# Mutating a helical minibinder against Nephrocystin-3-like

Target, Nephrocystin-3-like from Boreoeutheria (possibly a single domain): MAAEYFDALKQYEKTCAGGDGLICLADLYETLGRFLKDLGLLSQAVVPLQRSLEIRETALDPDHPRVAQSLRQLASVYVQWKKFGNAEQLYTQALEISENAYGAGHPHTARELDALAALCQKQNKYEQAEHFRKKSSKIRQKTTRRKSNL

Starting binder, 82 residues: MSEEERREIEERMLRKFRERKRRFEEEAAERGYTPEEYARAKIRLLRDAFEFVAELKRRLDPDISPEDLVRFLLALIRLVLQ

Backbone model:
């Protein structure tokens, strides 16, 4: 079922070669993947999300924030599918991109660390989860003014 | 909700989408779209298909399966890409 429309969309990609068309199609694939994930069709959601990632990796700078966005979307499918190893690999890649694009001390990097912490928590890896939370907390502490109200 | 009621809603939504596609085709012809403009407009129409399926889900939940929603989406995608 999902494979049939994907084949049709892949044929359409050839007519969108180059320019904004292919990037717009990557956004479409991402939207389709999210739709399938929300329906609980997890294995089917991977296909368009993977294609969106591939297009963005090829058409954009490898450290582009949209590449990290695709990695997070794909990882979230694997989390829902309870394939935590696959999710960890993807979130780790997204973290690397955010560090390269924004720096290790940036709030976007803290969000990636929060995702990894949540993933470890779901696996009862509490020491690893705390490791990521401490790193994220350090970043947030440095990037925001402290409030003195108690 | 009966199967007949569900089918009537699906048919109404499909007719609305076909009308949207027809208006797109008419506009493209009247304005003389370049191949690039035509491709971008088709991508917008594909995005409209997702909105139609989301609306169908809102109207029919929980009386429509995820598989039937995907089948409906596939039909809309095929209409756009013909």
């Amino acid at each position: 079922m999902a494979a049939e429309y994907f084949d049709a969309l892949k044929q359409y990609e050839k007519t969108c070669a180059g320019g904004d068309g292919l990037i717009c199609l990557a956004d479409l694939y991402e939207t389709l993947g999210r739709f399938l994930k929300d329906l609980g069709l997890l294995s089917q959601a991977v296909v368009p999300l993977q294609r969106s990632l591939e297009i963005r990796e090829t058409a954009l700078d490898p450290d582009h924030p949209r590449v990290a966005q695709s990695l997070r979307q794909l990882a979230s499918v694997y989390v829902q599918w309870k394939k935590f190893g696959n999710a960890e690999q993807l979130y780790t890649q997204a973290l690397e991109i955010s560090e390269n694009a924004y720096g290790a001390g940036h709030p976007h990097t803290a969000r990636e660390l929060d995702a990894l912490a949540a993933l470890c928590q779901k696996q009862n890896k509490y020491e690893q989860a705390e490791h990521f939370r401490k790193k994220s907390s350090k970043i947030r502490q440095k990037t925001t003014r402290r409030k003195s109200n108690l | 909700m009966s199967e007949e009621e569900r089918r009537e809603i699906e048919e109404r939504m499909l007719r609305k989408f076909r009308e949207r596609k027809r208006r797109f085709e008419e506009e493209a012809a009247e304005r003389g779209y370049t191949p690039e403009e035509y491709a971008r407009a088709k991508i917008r129409l594909l995005r409209d298909a997702f909105e139609f399926v989301a609306e169908l889900k809102r109207r029919l939940d929980p009386d429509i399966s995820p598989e039937d929603l995907v089948r409906f989406l596939l039909a809309l995608i095929r209409l756009v890409l013909q």

The site is a mostly helical, hydrophobic surface. Binder helix 2 runs past target Y12, C24, L28, L32 and F35, while helix 3 covers target Y5, A8, L39 and L41. Binder R40 and R78 form salt bridges with target D20 and E4, respectively.

All structures and outcomes here are computed rather than measured, and real binding may differ. Each round mutates the template, meaning the best design so far.

## Round 1: P66W/I77F

For the P66W/I77F variant, predicted affinity declines. In the template, P66 rests against target L39 and L41, and I77 against target Y5. The variant cannot be placed reliably, so its contacts are unknown. The larger rings may crowd helix 3, but neither mutation is tested alone.

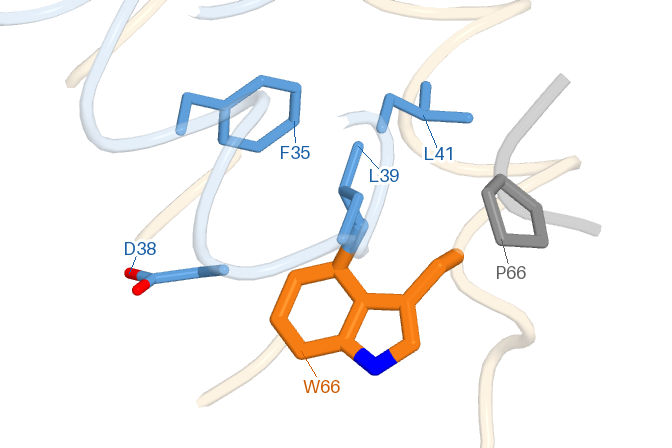
P66W near target F35, L39 and L41, with the old side chain gray, the new one orange and target residues blue. Here and below, any dashes link polar atoms that lie close in one sampled model; a bond that most other predictions lack is treated as absent in the text.

## Round 2: L81Y

Applied to the starting binder, L81Y is predicted to be detrimental to binding. L81 sits on helix 3 against target A8, L9 and Y12. With tyrosine there, no dependable arrangement of the complex emerges, so contacts cannot explain the loss. The leucine stays.

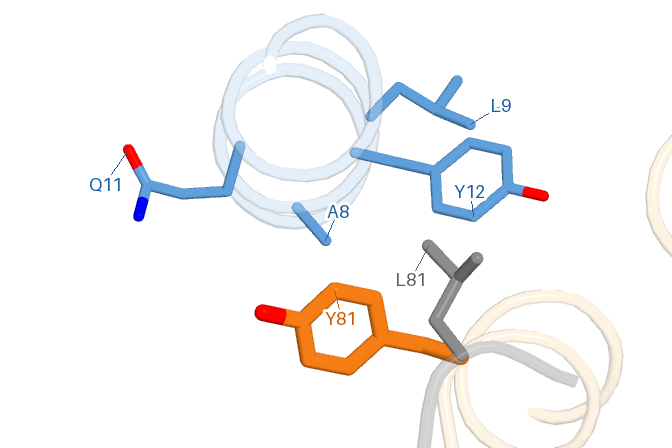
L81Y laid onto the template's pose, beside target A8, L9 and Y12.

## Round 3: R40M/K42E

The binder bearing R40M/K42E is predicted to stick far better than the template. On helix 2, position 40 trades its salt bridge with target D20 for methionine packing against target G21 and C24. Where K42 leaned on target Y12, E42 hydrogen-bonds to it.

The binder also shifts. Its E36 now meets target G19 and hydrogen-bonds to the backbone of target D20 and G21. Binder A39 loses its backbone hydrogen bond to target Y12, and binder K57 and P66 leave target L39 and L41, respectively. The gain may come from this reseating as a whole. Both mutations are carried forward.

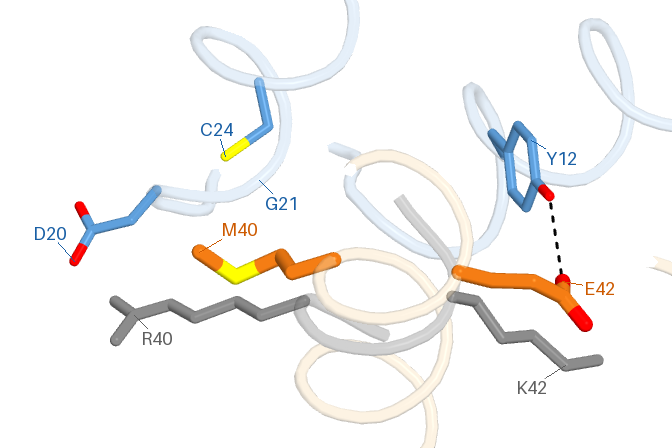
R40M/K42E with target Y12, D20, G21 and C24.

## Round 4: F50I

With F50I, modelled affinity improves. The helix 2 phenylalanine contacted target L28, T31, L32 and F35. Isoleucine keeps all but L28, and binder R47 gains a hydrogen bond to target T31. A smaller hydrophobic side chain plausibly lets the helix settle better. F50I joins the template.

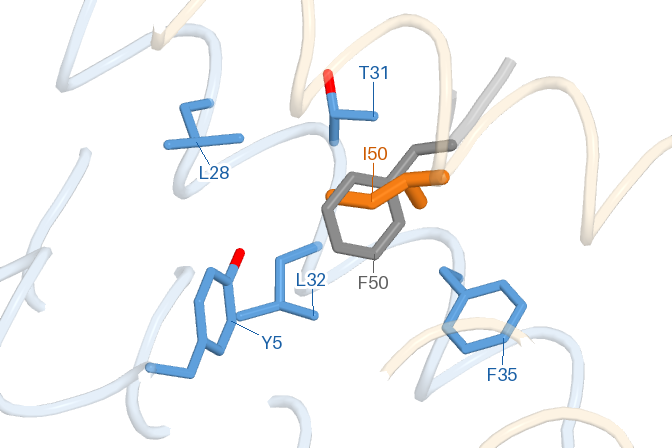
F50I among target L28, T31, L32 and F35.

## Round 5: E51H/R78L

E51H/R78L is expected to harm binding. E51 lay against target T31, which histidine only grazes, and L78 cannot replace the salt bridge to target E4. Binder R47 also loses its hold on target L28 and T31, and binder L74 leaves target A2. Either mutation could be responsible, and neither is kept.

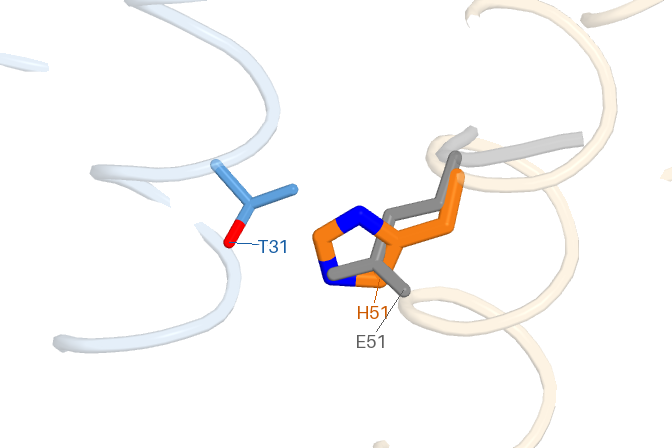
E51H beside target T31.

## Round 6: E51S/A54E

The binder bearing E51S/A54E is computed to hold the target less well than the template. Serine gives up the contact with target T31. A54 hardly reached target F35, whereas E54 lies against it and forms a salt bridge with target R34, but also approaches target D38. That repulsion, or the loss at position 51, may outweigh the new bridge.

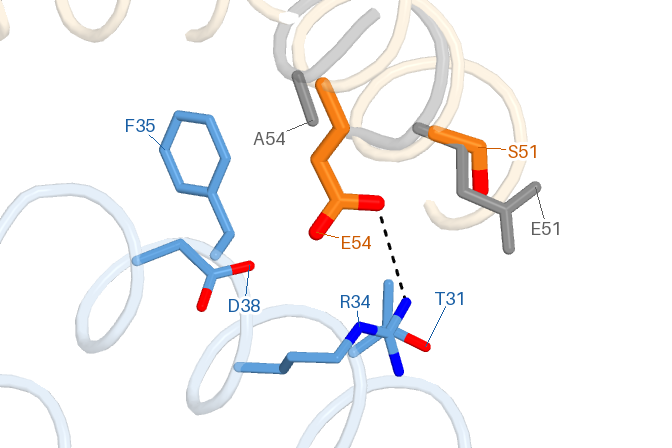
E51S/A54E with target T31, R34, F35 and D38.

## Round 7: R78Y

For the R78Y variant, predicted affinity holds steady. Tyrosine merely brushes target E4, so the arginine's salt bridge appears dispensable, as solvent-exposed ion pairs often are. The template keeps R78.

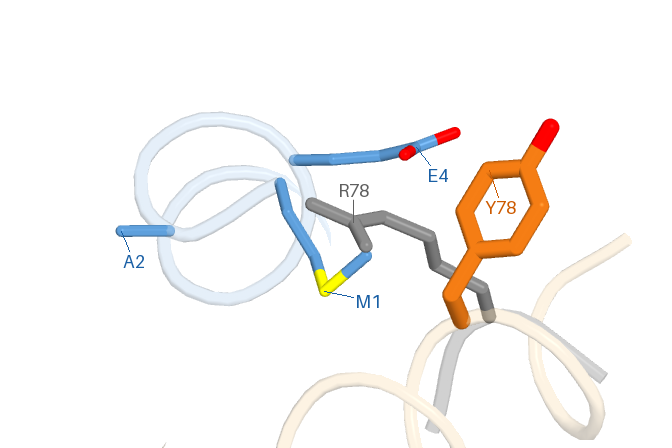
R78Y near target M1, A2 and E4.

## Round 8: R47K

R47K is predicted to be neutral for binding. On helix 2, arginine lies across target D27 and L28 and hydrogen-bonds to target T31. Lysine lacks that bond but touches target D27 and T31, keeping a positive charge near the aspartate. R47 is retained.

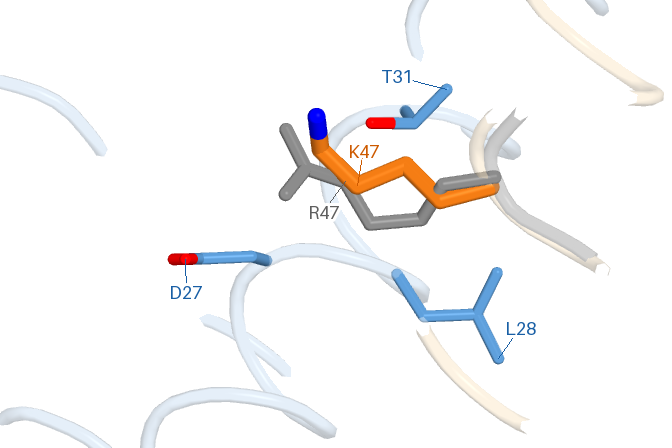
R47K with target D27, L28 and T31.

## Round 9: V70Y/L73M

The binder bearing V70Y/L73M is expected to stick better than the template. On helix 3, V70 scarcely reached target L39, while tyrosine spans target L36, L39 and L41. M73 keeps the leucine's contact with target F35 and adds target Y5 and L32.

Binder P66 and L69 now meet target L39, and binder L74 moves from target A2 to Y5, although binder E36 loses some packing. Fuller coverage of this hydrophobic patch probably explains the gain. The pair enters the template together.

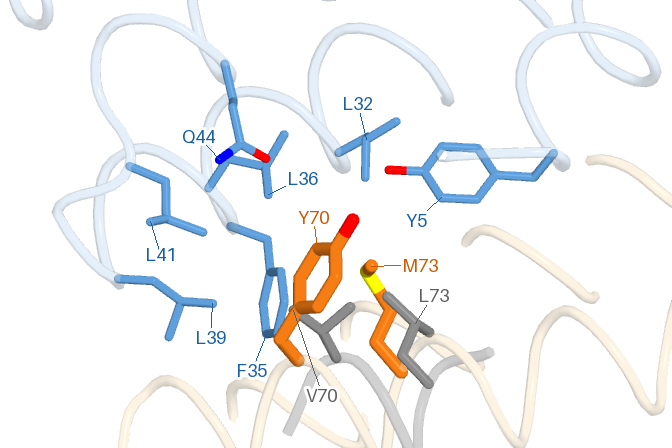
V70Y/L73M against target Y5, L32, F35, L36, L39 and L41.

## Round 10: A39T

With A39T, computed affinity is about unchanged. Binder A39 touches target Y12 and T15, and threonine exchanges T15 for target C16. Packing elsewhere is both gained and lost, with no evident net benefit, and the alanine stays.

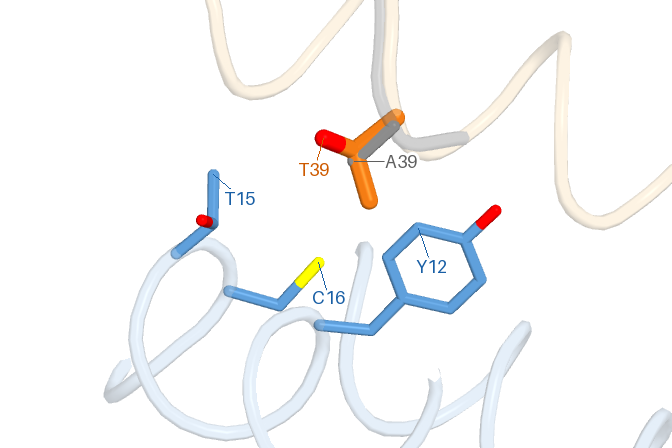
A39T beside target Y12, T15 and C16.

## Round 11: R44L

Applied to the template, R44L is modelled as neutral. Binder R44 only skims target C24, and leucine makes no lasting contact, suggesting a peripheral position. The mutation is not adopted.

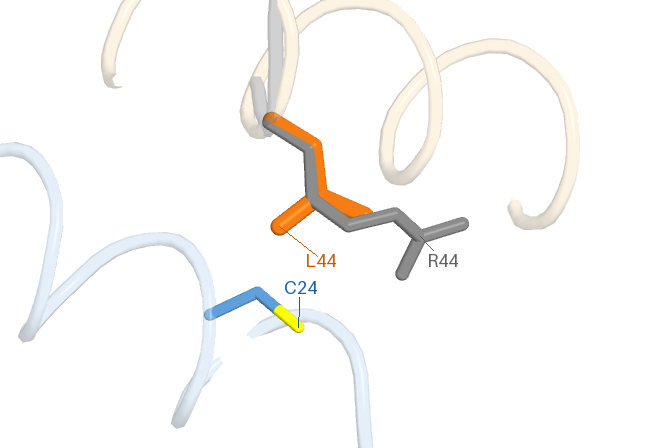
R44L near target C24.

## Round 12: I43V/L81F

The I43V/L81F binder is predicted to stick worse than the template. Valine reaches the same target residues as isoleucine: Y12, C24, L25 and L28. F81 adds target Y5 and Y12 to the leucine's contact with A8, while binder E36 loses its bond to the target D20 backbone. Valine may fill its pocket less snugly, or the ring may disturb the seating; this round cannot separate the two.

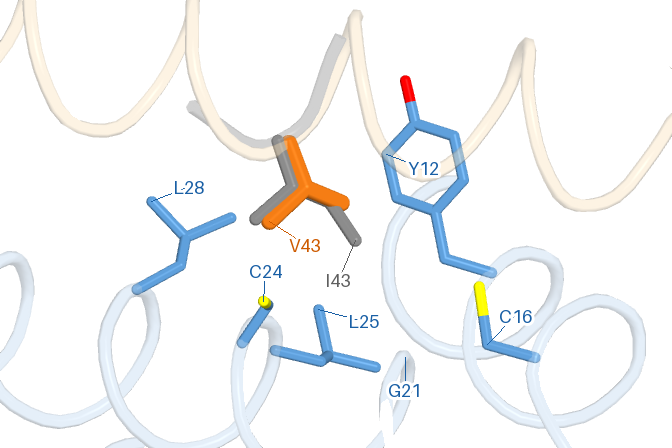
I43V among target Y12, C24, L25 and L28.

## Round 13: A39I

For A39I, expected affinity stays level. Isoleucine keeps target Y12 and T15 and adds C16, but binder I43 and L46 lose touch with target Y12. As with threonine, extra bulk seems only to redistribute packing, and the template stands.

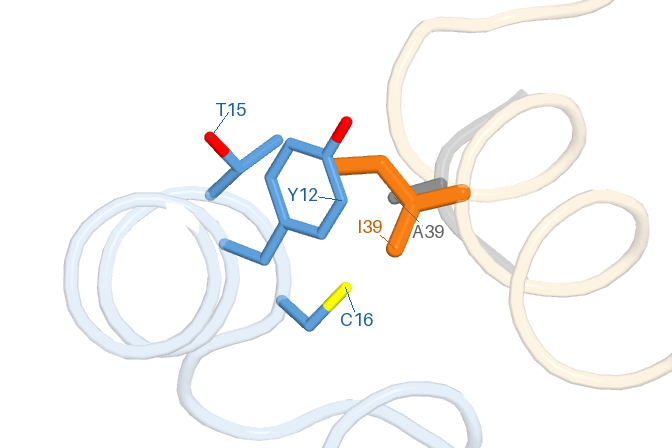
A39I with target Y12, T15 and C16.

## Round 14: L74M/L81W

L74M/L81W is predicted to leave binding much the same. M74 keeps target Y5 and adds E4. W81 keeps target A8, reaches Y5 and hydrogen-bonds to Y12. Binder M73 and I77 meanwhile lose target Y5, perhaps cancelling those gains. A large ring at 81 is thus tolerated in this setting, but the pair is not kept.

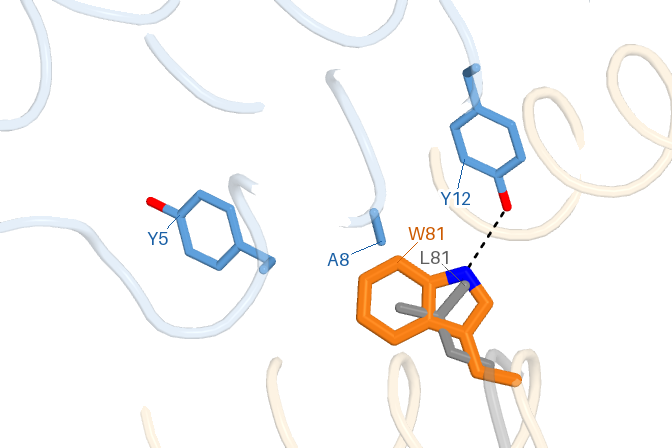
L81W beside target Y5, A8 and Y12.

## Round 15: E42M/R47D

The binder bearing E42M/R47D is computed to stick far worse than the template. No trustworthy placement is found, so any explanation rests on the old contacts. Methionine cannot reproduce the glutamate's hydrogen bond to target Y12, and D47 would put a negative charge near target D27. Either could contribute.

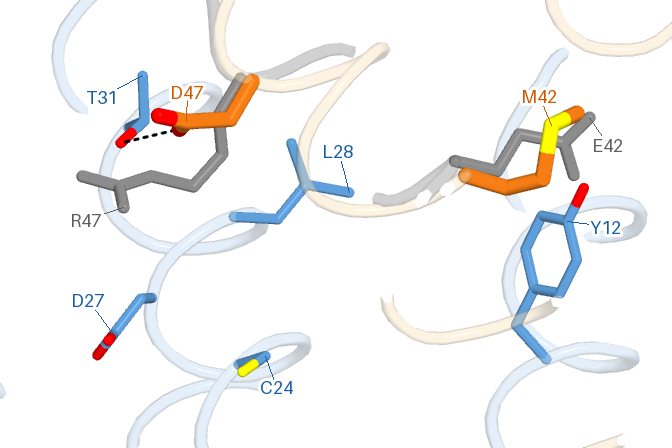
E42M/R47D with target Y12, D27, L28 and T31.

## Round 16: E36H/R47T

For the E36H/R47T variant, modelled affinity holds steady. Histidine keeps target C16 and the hydrogen bond to the G21 backbone, loses the one to D20, and touches G19. T47 contacts only target T31, without a hydrogen bond. Smaller or uncharged polar residues appear acceptable here, though the template is unchanged.

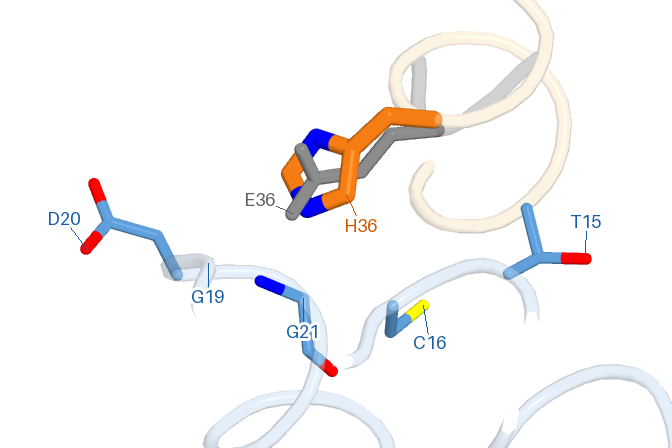
E36H near target C16, G19, D20 and G21.

## Round 17: I50Y/R78E

I50Y/R78E is predicted to be strongly detrimental. Tyrosine keeps the isoleucine's partners, adds target L28 and hydrogen-bonds to target Y5, and binder E51 gains a salt bridge with target R34. However, binder R47 loses its bond to target T31, and binder A54 and P66 lose packing.

A ring at 50 may prop the helix away, consistent with round 4. E78 also loses the bridge to target E4 and could be repelled by it, so the cause remains unresolved.

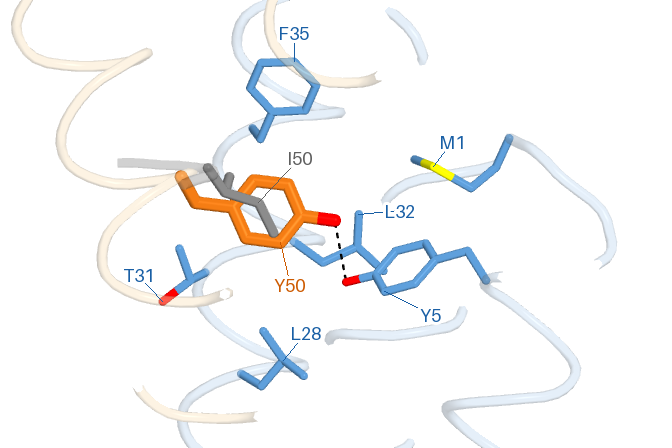
I50Y among target Y5, L28, T31, L32 and F35.

## Round 18: E36K/R47F

The binder bearing E36K/R47F is expected to stick far worse than the template. Lysine cannot accept hydrogen bonds from the target D20 and G21 backbone, and only grazes target T15 and G21. F47 still covers target D27 and L28 but cannot bond to T31. Binder L46, E51 and Y70 also shed contacts. Given round 16, losing the backbone anchor entirely is a plausible cause, although the ring at 47 may matter too.

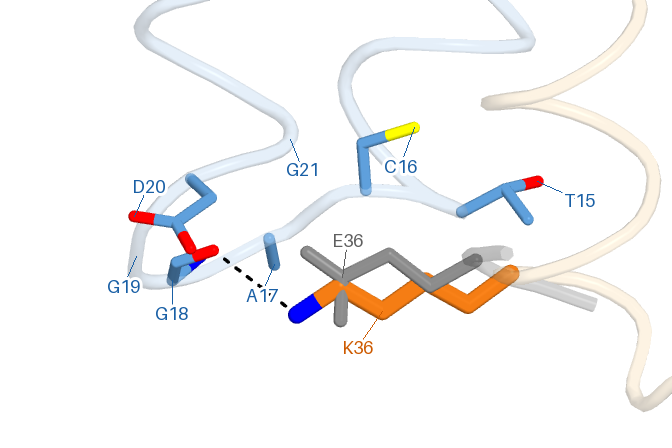
E36K beside target T15, C16, G19, D20 and G21.

## The best design

The round 9 template, R40M/K42E/F50I/V70Y/L73M, is the best overall. It is predicted to bind far better than the start, and its interface is modelled with confidence.

Final sequence: MSEEERREIEERMLRKFRERKRRFEEEAAERGYTPEEYAMAEIRLLRDAIEFVAELKRRLDPDISPEDLYRFMLALIRLVLQ

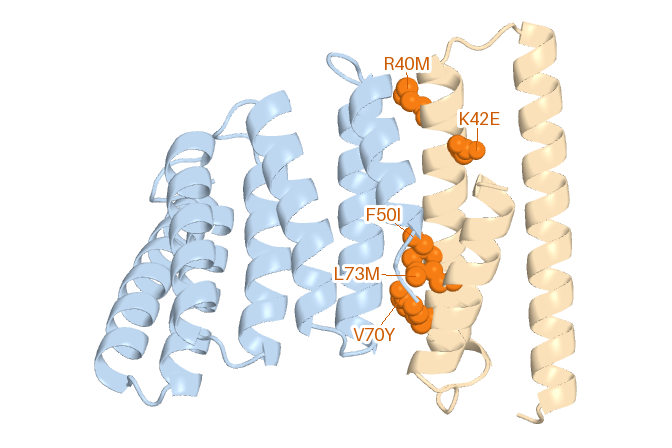
The whole final complex, with the target pale blue, the binder pale orange and side chains that differ from the start as orange spheres.

## What the target wants

The predictions favor a hydrophobic core with well-sized side chains. On binder helix 2, I43, L46 and I50 cover the strip from target Y12 to F35, and isoleucine suits position 50 better than phenylalanine. On helix 3, greater reach is preferred, with Y70 and M73 together covering target Y5, L32, F35, L36, L39 and L41.

At the other end of the site, they favor binder M40 against target G21 and C24, paired with E42 bonding to target Y12. Binder position 36 appears to need a side chain that can hydrogen-bond to the target G21 backbone, and position 47 a positive or small polar one. Substitutions at binder 39 and 44, or tyrosine at 78, make little difference.

The predictions disfavor L81Y in the starting binder. Other warnings come only from paired mutations and are less certain: lysine at 36, methionine at 42, valine at 43, aspartate or phenylalanine at 47, tyrosine at 50, replacing E51, acids at 54 or 78, and large rings at 66 and 77. Added contacts alone do not ensure better predicted binding, especially when they displace the hydrogen bonds and packing already in place.